# Changing a minibinder's interface with a Variovorax Crp/Fnr regulator

The starting design was a 64-residue minibinder that laid two helices against a putative Crp/Fnr family transcriptional regulator from Variovorax. All structures and binding effects here are model predictions, and experiments might show otherwise.

Target sequence (possibly one domain): MYLHTLVADLPHADRTALDEASELRAYQCDETVLASGEWTDRVYCVASGLLQVVSHGRAGGADVVTDLICQHDFFLGPSLSESRYQAKHTLVAAEASSVYLIPVAALRGLCEQYPQMALKLLGMAIERTRAMRGQLGLG

Starting binder: MSKAEKKEKKYKKLKAQLMDMLKRQFKLYDANAEEFEDDDDDGEDEVDEALEKYEKVEEELENL

Predicted starting complex, target first:
């Protein structure tokens, strides 16, 4: 997490603190990273590999992959205002992956302090929204 | 007001604006994941509006 472009322009101490508060976990292909309905206080950044965002179809329909999270991209929770949230979607490793688990509260605190970081994260969030709509709009 | 005080006031306003935009964008992402099942395709305009505001704030920060 320390070398990620989101935080690369921050003071050394802040980057170190975020990295120390974060966890790097390894997942195998098809392993669940975050289950729908689970409470979590983390956002997820792909260090290597690929994650799938899986949503339930309507009324007993099959699950649908609604988004792909590539290396250096984030899966963001539904709100940065709260320290924890209940997952609406399942994150699954589409291949062997390593993922930073970053505390929402730590990310929010840095964004409140550093507008350049908040701007970078906003750009990422806008691009995630566009990418998801492109995938869904094809269907 | 001093030059430094003007910059600090502008900086604080931009920080508050950025956090509001960020919170709204997270909600928009979450809402679009659900609303797509309802065949809603007016969300592209919302993304374009967000990009325009993003570019304006980016420019203001660069000029501080």
């Amino acid at each position: 997490m320390y070398l990620h472009t989101l935080v690369a322009d921050l003071p050394h101490a802040d980057r170190t603190a975020l990295d120390e508060a974060s966890e790097l976990r390894a997942y195998q292909c098809d392993e669940t990273v975050l289950a729908s309905g689970e409470w979590t206080d983390r956002v997820y950044c792909v260090a290597s590999g690929l994650l799938q965002v899986v949503s339930h179809g309507r009324a007993g329909g099959a699950d649908v992959v609604t988004d792909l999270i590539c290396q250096h991209d984030f899966f963001l929770g539904p709100s940065l205002s709260e320290s924890r949230y209940q997952a609406k979607h399942t994150l699954v490793a589409a291949e062997a992956s390593s993922v930073y688990l970053i505390p929402v509260a730590a990310l929010r605190g840095l964004c409140e302090q550093y507008p350049q970081m908040a701007l970078k994260l906003l750009g990422m969030a806008i691009e995630r929204t566009r990418a998801m709509r492109g995938q869904l709009g094809l269907g | 007001m001093s030059k430094a005080e003007k910059k600090e006031k502008k900086y604080k306003k931009l920080k508050a604006q950025l956090m509001d935009m960020l919170k709204r964008q997270f909600k928009l992402y979450d809402a679009n994941a659900e609303e797509f099942e309802d065949d809603d395709d007016d969300g592209e305009d919302e993304v374009d509006e967000a990009l325009e505001k993003y570019e304006k704030v980016e420019e203001e920060l660069e000029n501080l």

Binder L18, M21 and L22 on helix 1, with Y54 on helix 2, covered a hydrophobic patch around target L119 and L122. Farther along, binder Q25, Y29 and N32 hydrogen-bonded to target T129, D67 and R133, respectively. Below, residues numbered above 64 are the target's, and the rest are the binder's unless marked otherwise.

## Q25N + Y54F

Q25 touched L122, A125 and I126 besides bonding to T129, while Y54 lay on L119, L122, G123 and I126. The mutant was a poorer predicted binder than the start. N25 kept the T129 bond and added one to the A125 backbone but lost L122, and F54 kept tyrosine's partners. Either the shorter amide or the missing hydroxyl may have been responsible.

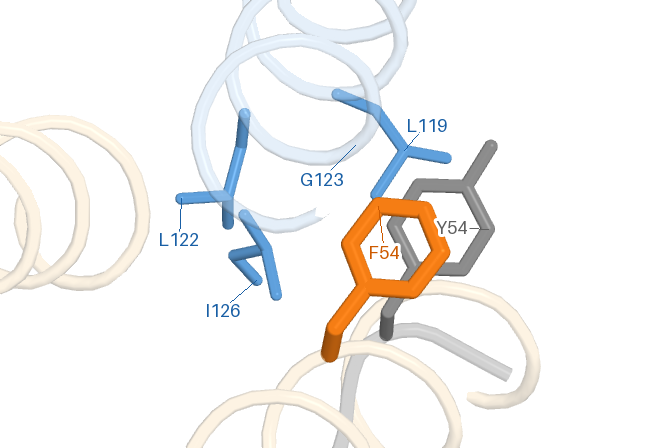
Y54F beside target L119, L122, G123 and I126, with the old side chain gray, the new one orange and target residues blue. In every panel, a dashed line is a polar contact in that particular model; the discussion ignores those that don't recur across predictions.

## Y29R + V47R

Y29 bonded to D67 and rested against R128, T129 and M132, whereas V47 only grazed the target. These changes were predicted to destabilize the complex severely. R29 made only glancing contacts, and R47 met R130 close to R133. Lost aromatic packing and repulsion between arginines probably both mattered.

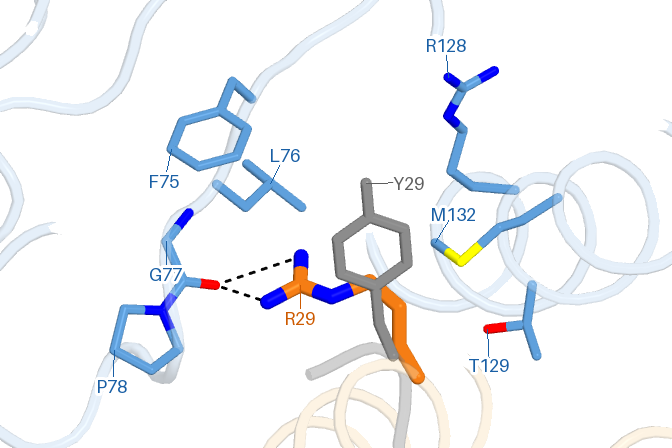
Y29R near target L76, R128, T129 and M132.

## L18I + A50S

L18 contacted P115, A118 and L119, and A50 touched I126. Predicted binding was essentially unchanged, so the start remained the running best. I18 retained only A118 while S50 still met I126, suggesting some tolerance at both sites.

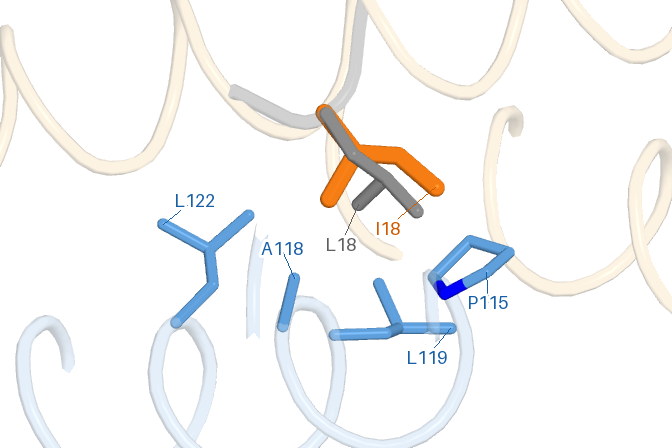
L18I beside target P115, A118 and L119.

## E37R + L61G

Loop residue E37 had no steady partner, while L61, late in helix 2, leaned on P115. The result was a far poorer predicted binder that could not be placed reliably on the target. Glycine may have weakened the helix and its packing, though the charge reversal cannot be excluded.

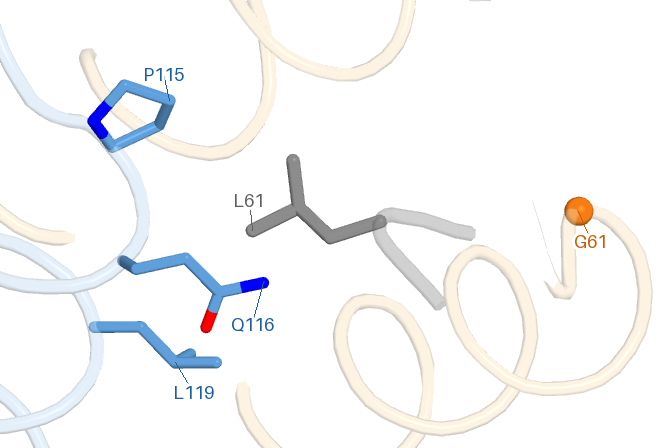
L61G laid onto the earlier pose, near target P115, Q116 and L119.

## M19L + L22I

On helix 1, M19 touched C111 and E112, and L22 sat among L80, C111, L121 and L122. This pair was predicted to stabilize the complex and became the running best. L19 kept methionine's partners, I22 exchanged C111 for A118, and hydrogen bonds appeared from K15 to the E112 backbone and from D30 to H89. The reshaped hydrophobic face may have seated the helix better.

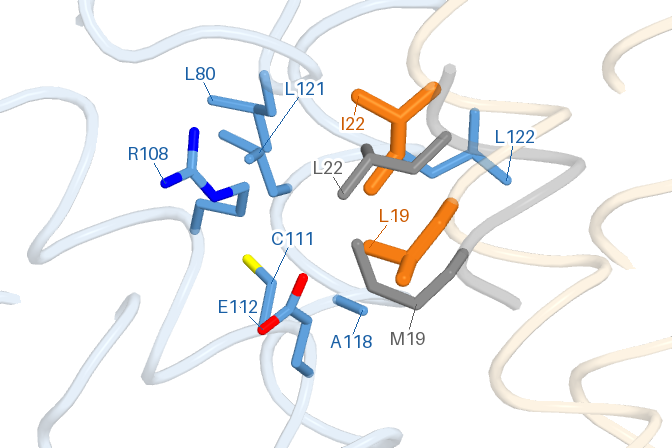
M19L and L22I among target L80, C111, E112, A118, L121 and L122.

## D30W + E34W

Near the end of helix 1, D30 contacted K88 and bonded to H89, while E34 skimmed nearby loops. The double tryptophan was a poorer predicted binder. W30 spread over F75 to P78 and bonded to the G77 backbone, but W34 found no partner. Losing the H89 bond, two acids near K88 and some F36 packing may have outweighed those gains.

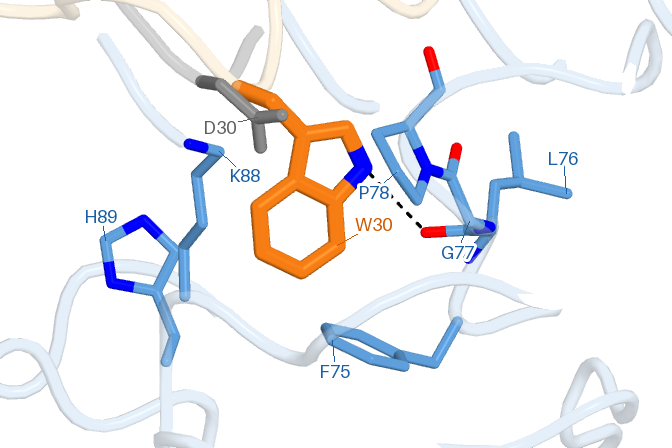
D30W near target F75, G77, P78, K88 and H89.

## V47I + Y54R

On helix 2, V47 now touched R130, and Y54 still covered the patch from L119 to I126. The mutant was a better predicted binder, and both changes were carried forward. I47 added T129, while R54 preserved tyrosine's contacts and bonded to the L119 backbone. Arginine's long stem can pack while its tip donates hydrogen bonds, which may have helped, as may isoleucine's extra carbon.

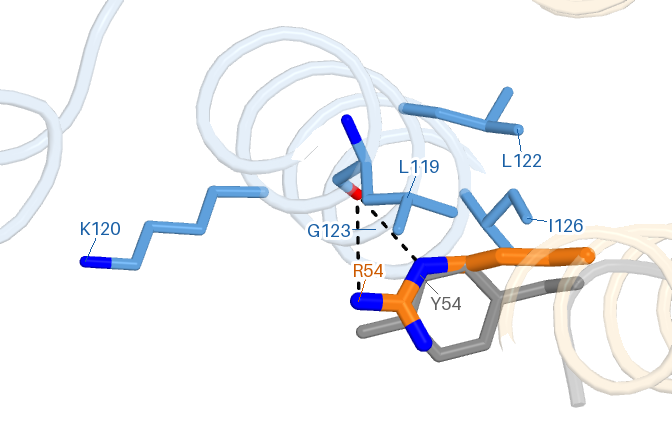
Y54R against target L119, L122, G123 and I126.

## F26Q + D30M

F26 on helix 1 lay along L76 to S79 and touched A125, while D30 engaged K88 and H89. Predicted binding stayed about level, and neither change was kept. Q26 bonded to the G77 backbone, and M30 moved to G77 and P78. The new hydrogen bond perhaps offset the one lost to H89.

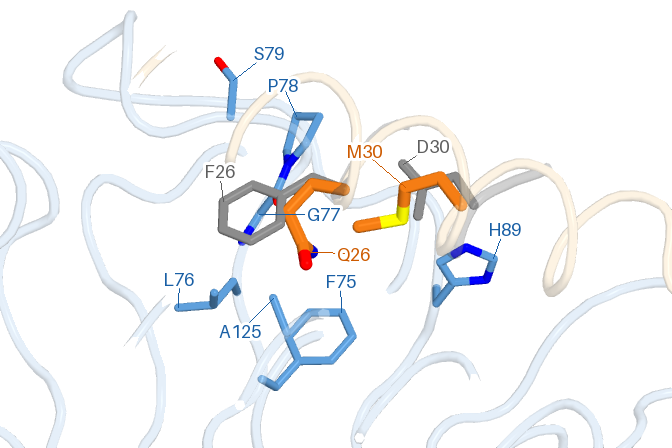
F26Q and D30M near target L76, G77, P78 and H89.

## F26Q + N32I

F26 covered that same loop, and N32 touched M132 and bonded to R133. A far poorer predicted binder resulted. The pose shifted, leaving Q26 without a steady contact and I32 over A118. Since Q26 had just been tolerated, losing asparagine's polar anchor seemed the likelier cause.

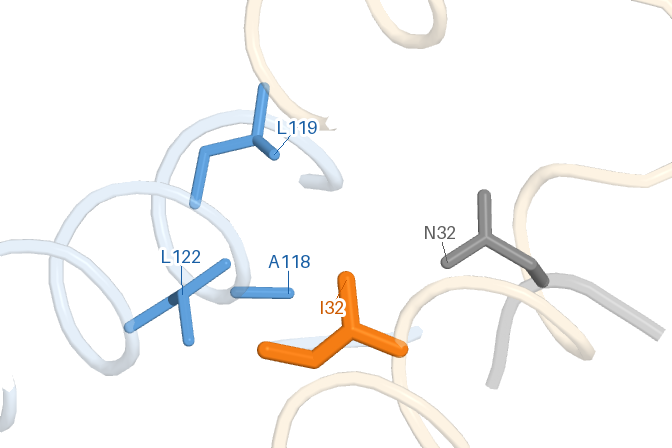
N32I near target A118, L119 and L122, with the old binder laid onto the new pose.

## D40F + I47A

Loop residue D40 brushed R133, and I47 rested on T129 and R130. The pair was predicted to destabilize the complex greatly. F40 bonded to R133 through its backbone, but A47 hardly reached the target, and R133 lost its N32 hydrogen bond and E44 salt bridge. Thinner packing and a disrupted polar network plausibly contributed.

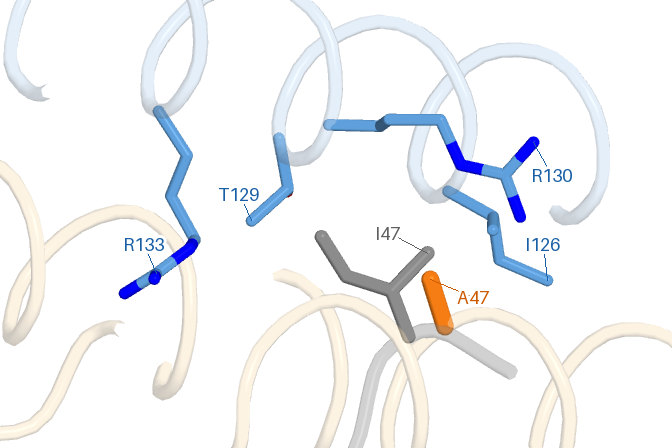
I47A beside target I126, T129, R130 and R133.

## D40Q + R54V

D40 lay at the edge of R133, while R54 spanned L119 to I126 with its backbone-directed bond. This mutant was a poorer predicted binder. Q40 stayed peripheral, and V54 reached only L119 and L122. Valine cannot make that hydrogen bond and favors helices less, which may explain part of the decline.

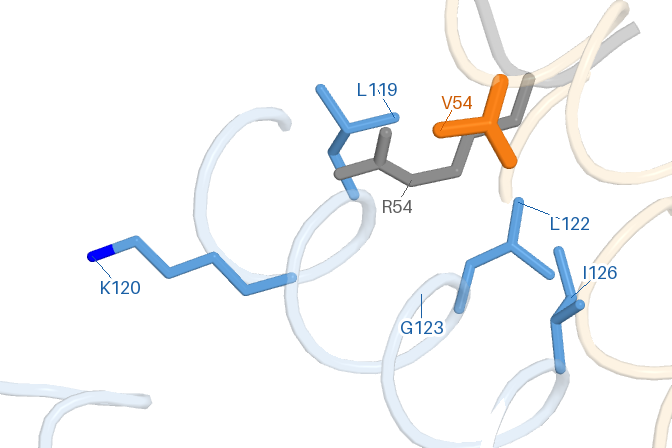
R54V near target L119, L122, G123 and I126.

## E34Q + E44Q

E34 shared a backbone hydrogen bond with target R58, and E44 paired with R133 and touched G139. Neutralizing both left predicted binding much the same, so the running best stood. Q34 touched H89 while Q44 largely disengaged, suggesting that the E44 salt bridge was dispensable here.

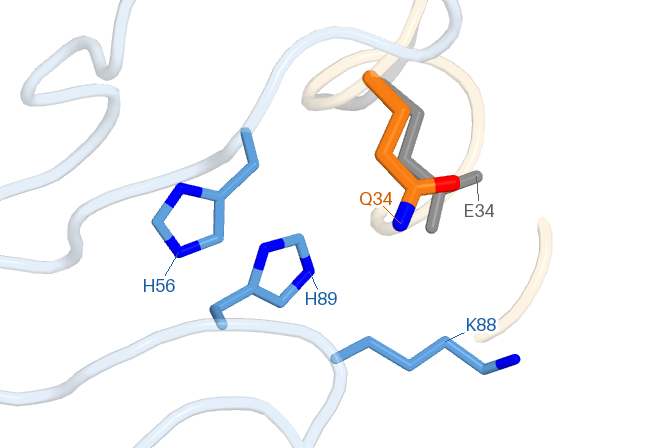
E34Q near target H56, K88 and H89.

## A33E + D40Q

A33 sat loosely by target S55, H56, T66, H89 and M132, and D40 grazed R133. Together the changes were predicted to destabilize the complex. Neither new residue made a firm contact, and the bond from D30 to H89 disappeared. Glutamate may have been too large or too charged for alanine's space.

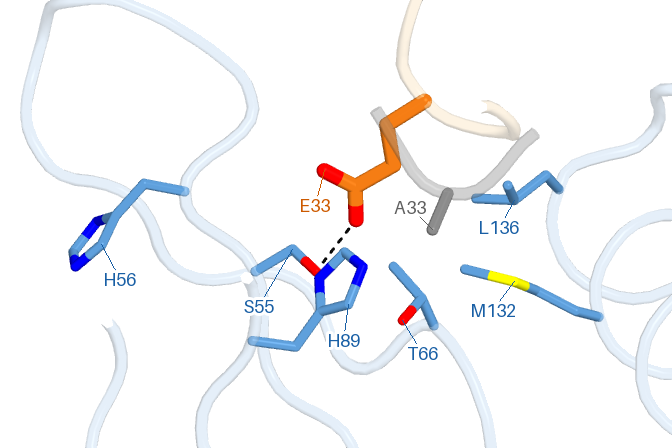
A33E among target S55, T66, H89, M132 and L136.

## Y29W + A33L

Y29 held D67 while lying against R128, T129 and M132, with A33 lightly engaged one turn away. Enlarging both gave a much poorer predicted binder. W29 added F75 and L33 met T66, H89 and M132, but the D67 bond vanished and F36 left target G57 and V64. Tyrosine's hydroxyl probably mattered, and the bulk may have displaced the binder's loop.

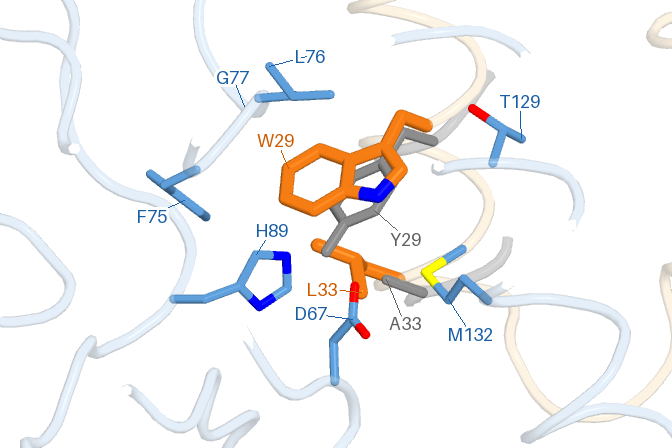
Y29W and A33L near target D67, F75, H89, T129 and M132.

## K15A + F26Q

K15 bonded to the E112 backbone and touched P115, while F26 covered L76 to S79 and A125. The mutant was a better predicted binder and became the running best. A15 sat against E112 and P115, and Q26 touched L76 and P78 and bonded to the G77 backbone. Glutamine may have paid off with D30 and N32 intact, although helix-friendly alanine could also have contributed.

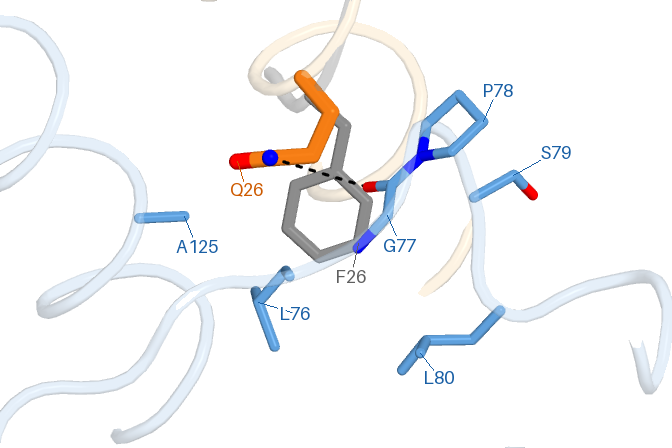
F26Q beside target L76, G77, P78 and S79.

## M1P + Y11L

M1 had no lasting target contact, and Y11 touched P115. The prediction barely moved, and the changes were dropped. P1 remained free and L11 still met P115, so this edge contact apparently did not require a ring.

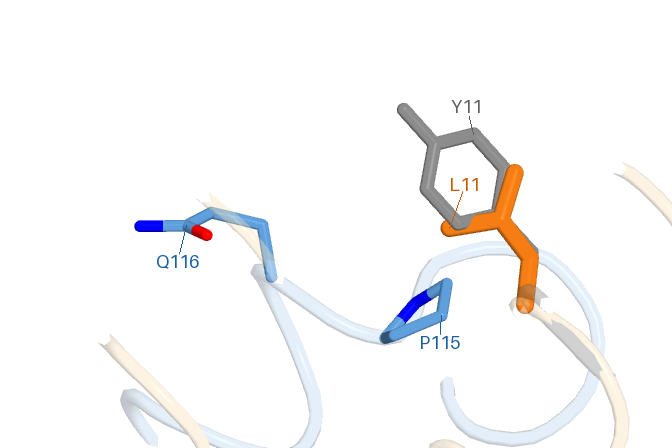
Y11L beside target P115 and Q116.

## L14S + D40W

Neither L14 on helix 1 nor D40 steadily contacted the target. Replacing them was predicted to destabilize the complex sharply. The new residues found no partners either, while N32 lost R133 and A33 lost M132. Direct contacts did not explain this, and an effect on the binder's fold was one possibility.

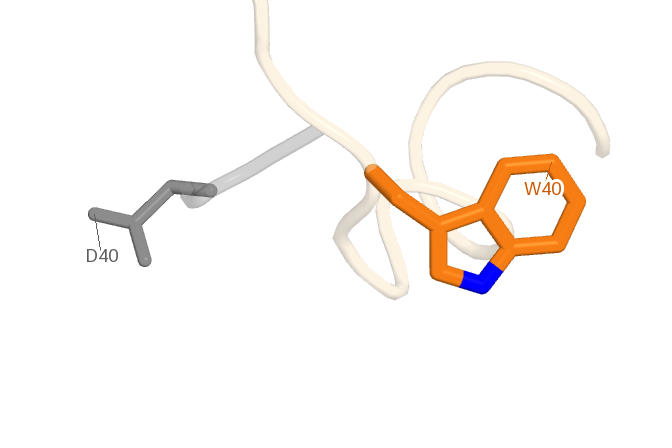
D40W with the old binder laid onto the new pose and no target residue close enough to draw.

## Q25T + D40W

Q25 touched A125 and I126 and bonded to T129, while D40 was unengaged. The outcome was a poorer predicted binder. T25 kept the packing but lost the bond, presumably for lack of reach. W40 only brushed R133 but may have shared the cost.

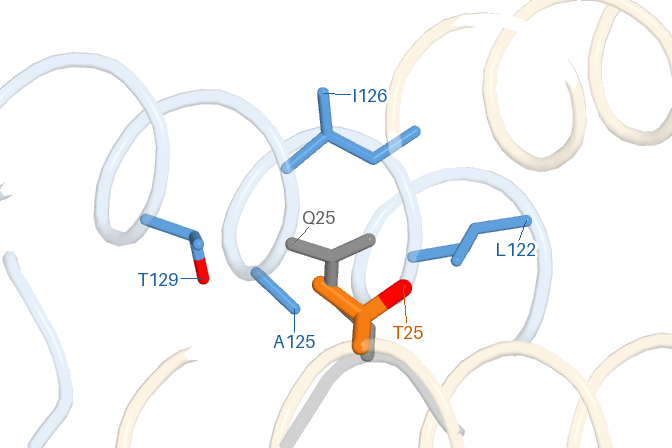
Q25T near target A125, I126 and T129.

## A15L + F36M

A15 contacted E112 and P115, and loop residue F36 nestled against target V64, L136 and L138. These changes were predicted to destabilize the complex. L15 exchanged P115 for C111, M36 retained only target V64, and L19, I22 and Q26 lost contacts. Leucine may have nudged helix 1 aside, while methionine seemed a poor substitute for the broad ring.

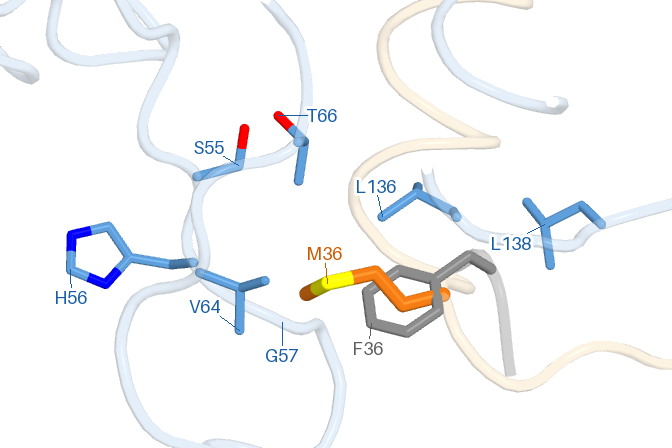
F36M near target V64, L136 and L138.

## M19L + L22I + V47I + Y54R + K15A + F26Q

The overall best design carried these changes and was a far better predicted binder than the start, with a confidently modelled interface.

Final binder: MSKAEKKEKKYKKLAAQLLDMIKRQQKLYDANAEEFEDDDDDGEDEIDEALEKREKVEEELENL

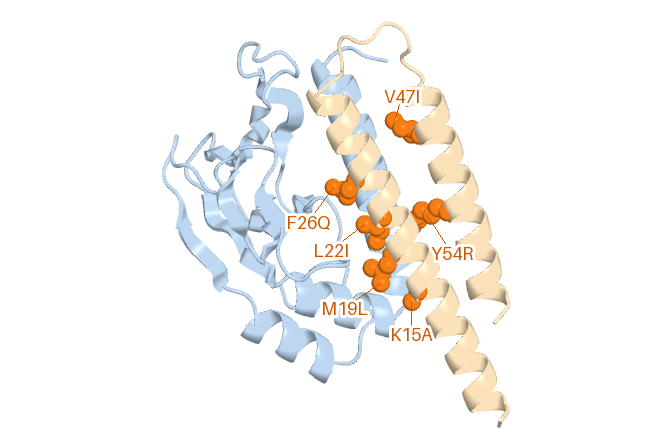
The final complex, with the target pale blue, the binder pale orange and side chains differing from the start as orange spheres.

## What this target wants

The predictions favored aliphatic side chains at binder positions 18, 19 and 22 against the target's hydrophobic helical surface, with small residues at 15 and 33. They also favored isoleucine at 47, a long hydrogen-bond donor at 54, and phenylalanine at 36 against target V64, L136 and L138. The preferred polar links ran from binder Q25 to T129, Q26 to the G77 backbone, Y29 to D67, D30 to K88 and H89, and N32 to R133.

The predictions argued against shortening 25, 47, 54 or 61, replacing Y29 or N32, and adding positive charge near target R130 and R133. Every mutant that replaced D40 also fared worse, despite its scant contacts. Because all changes came in pairs, these single-position preferences remain inferences.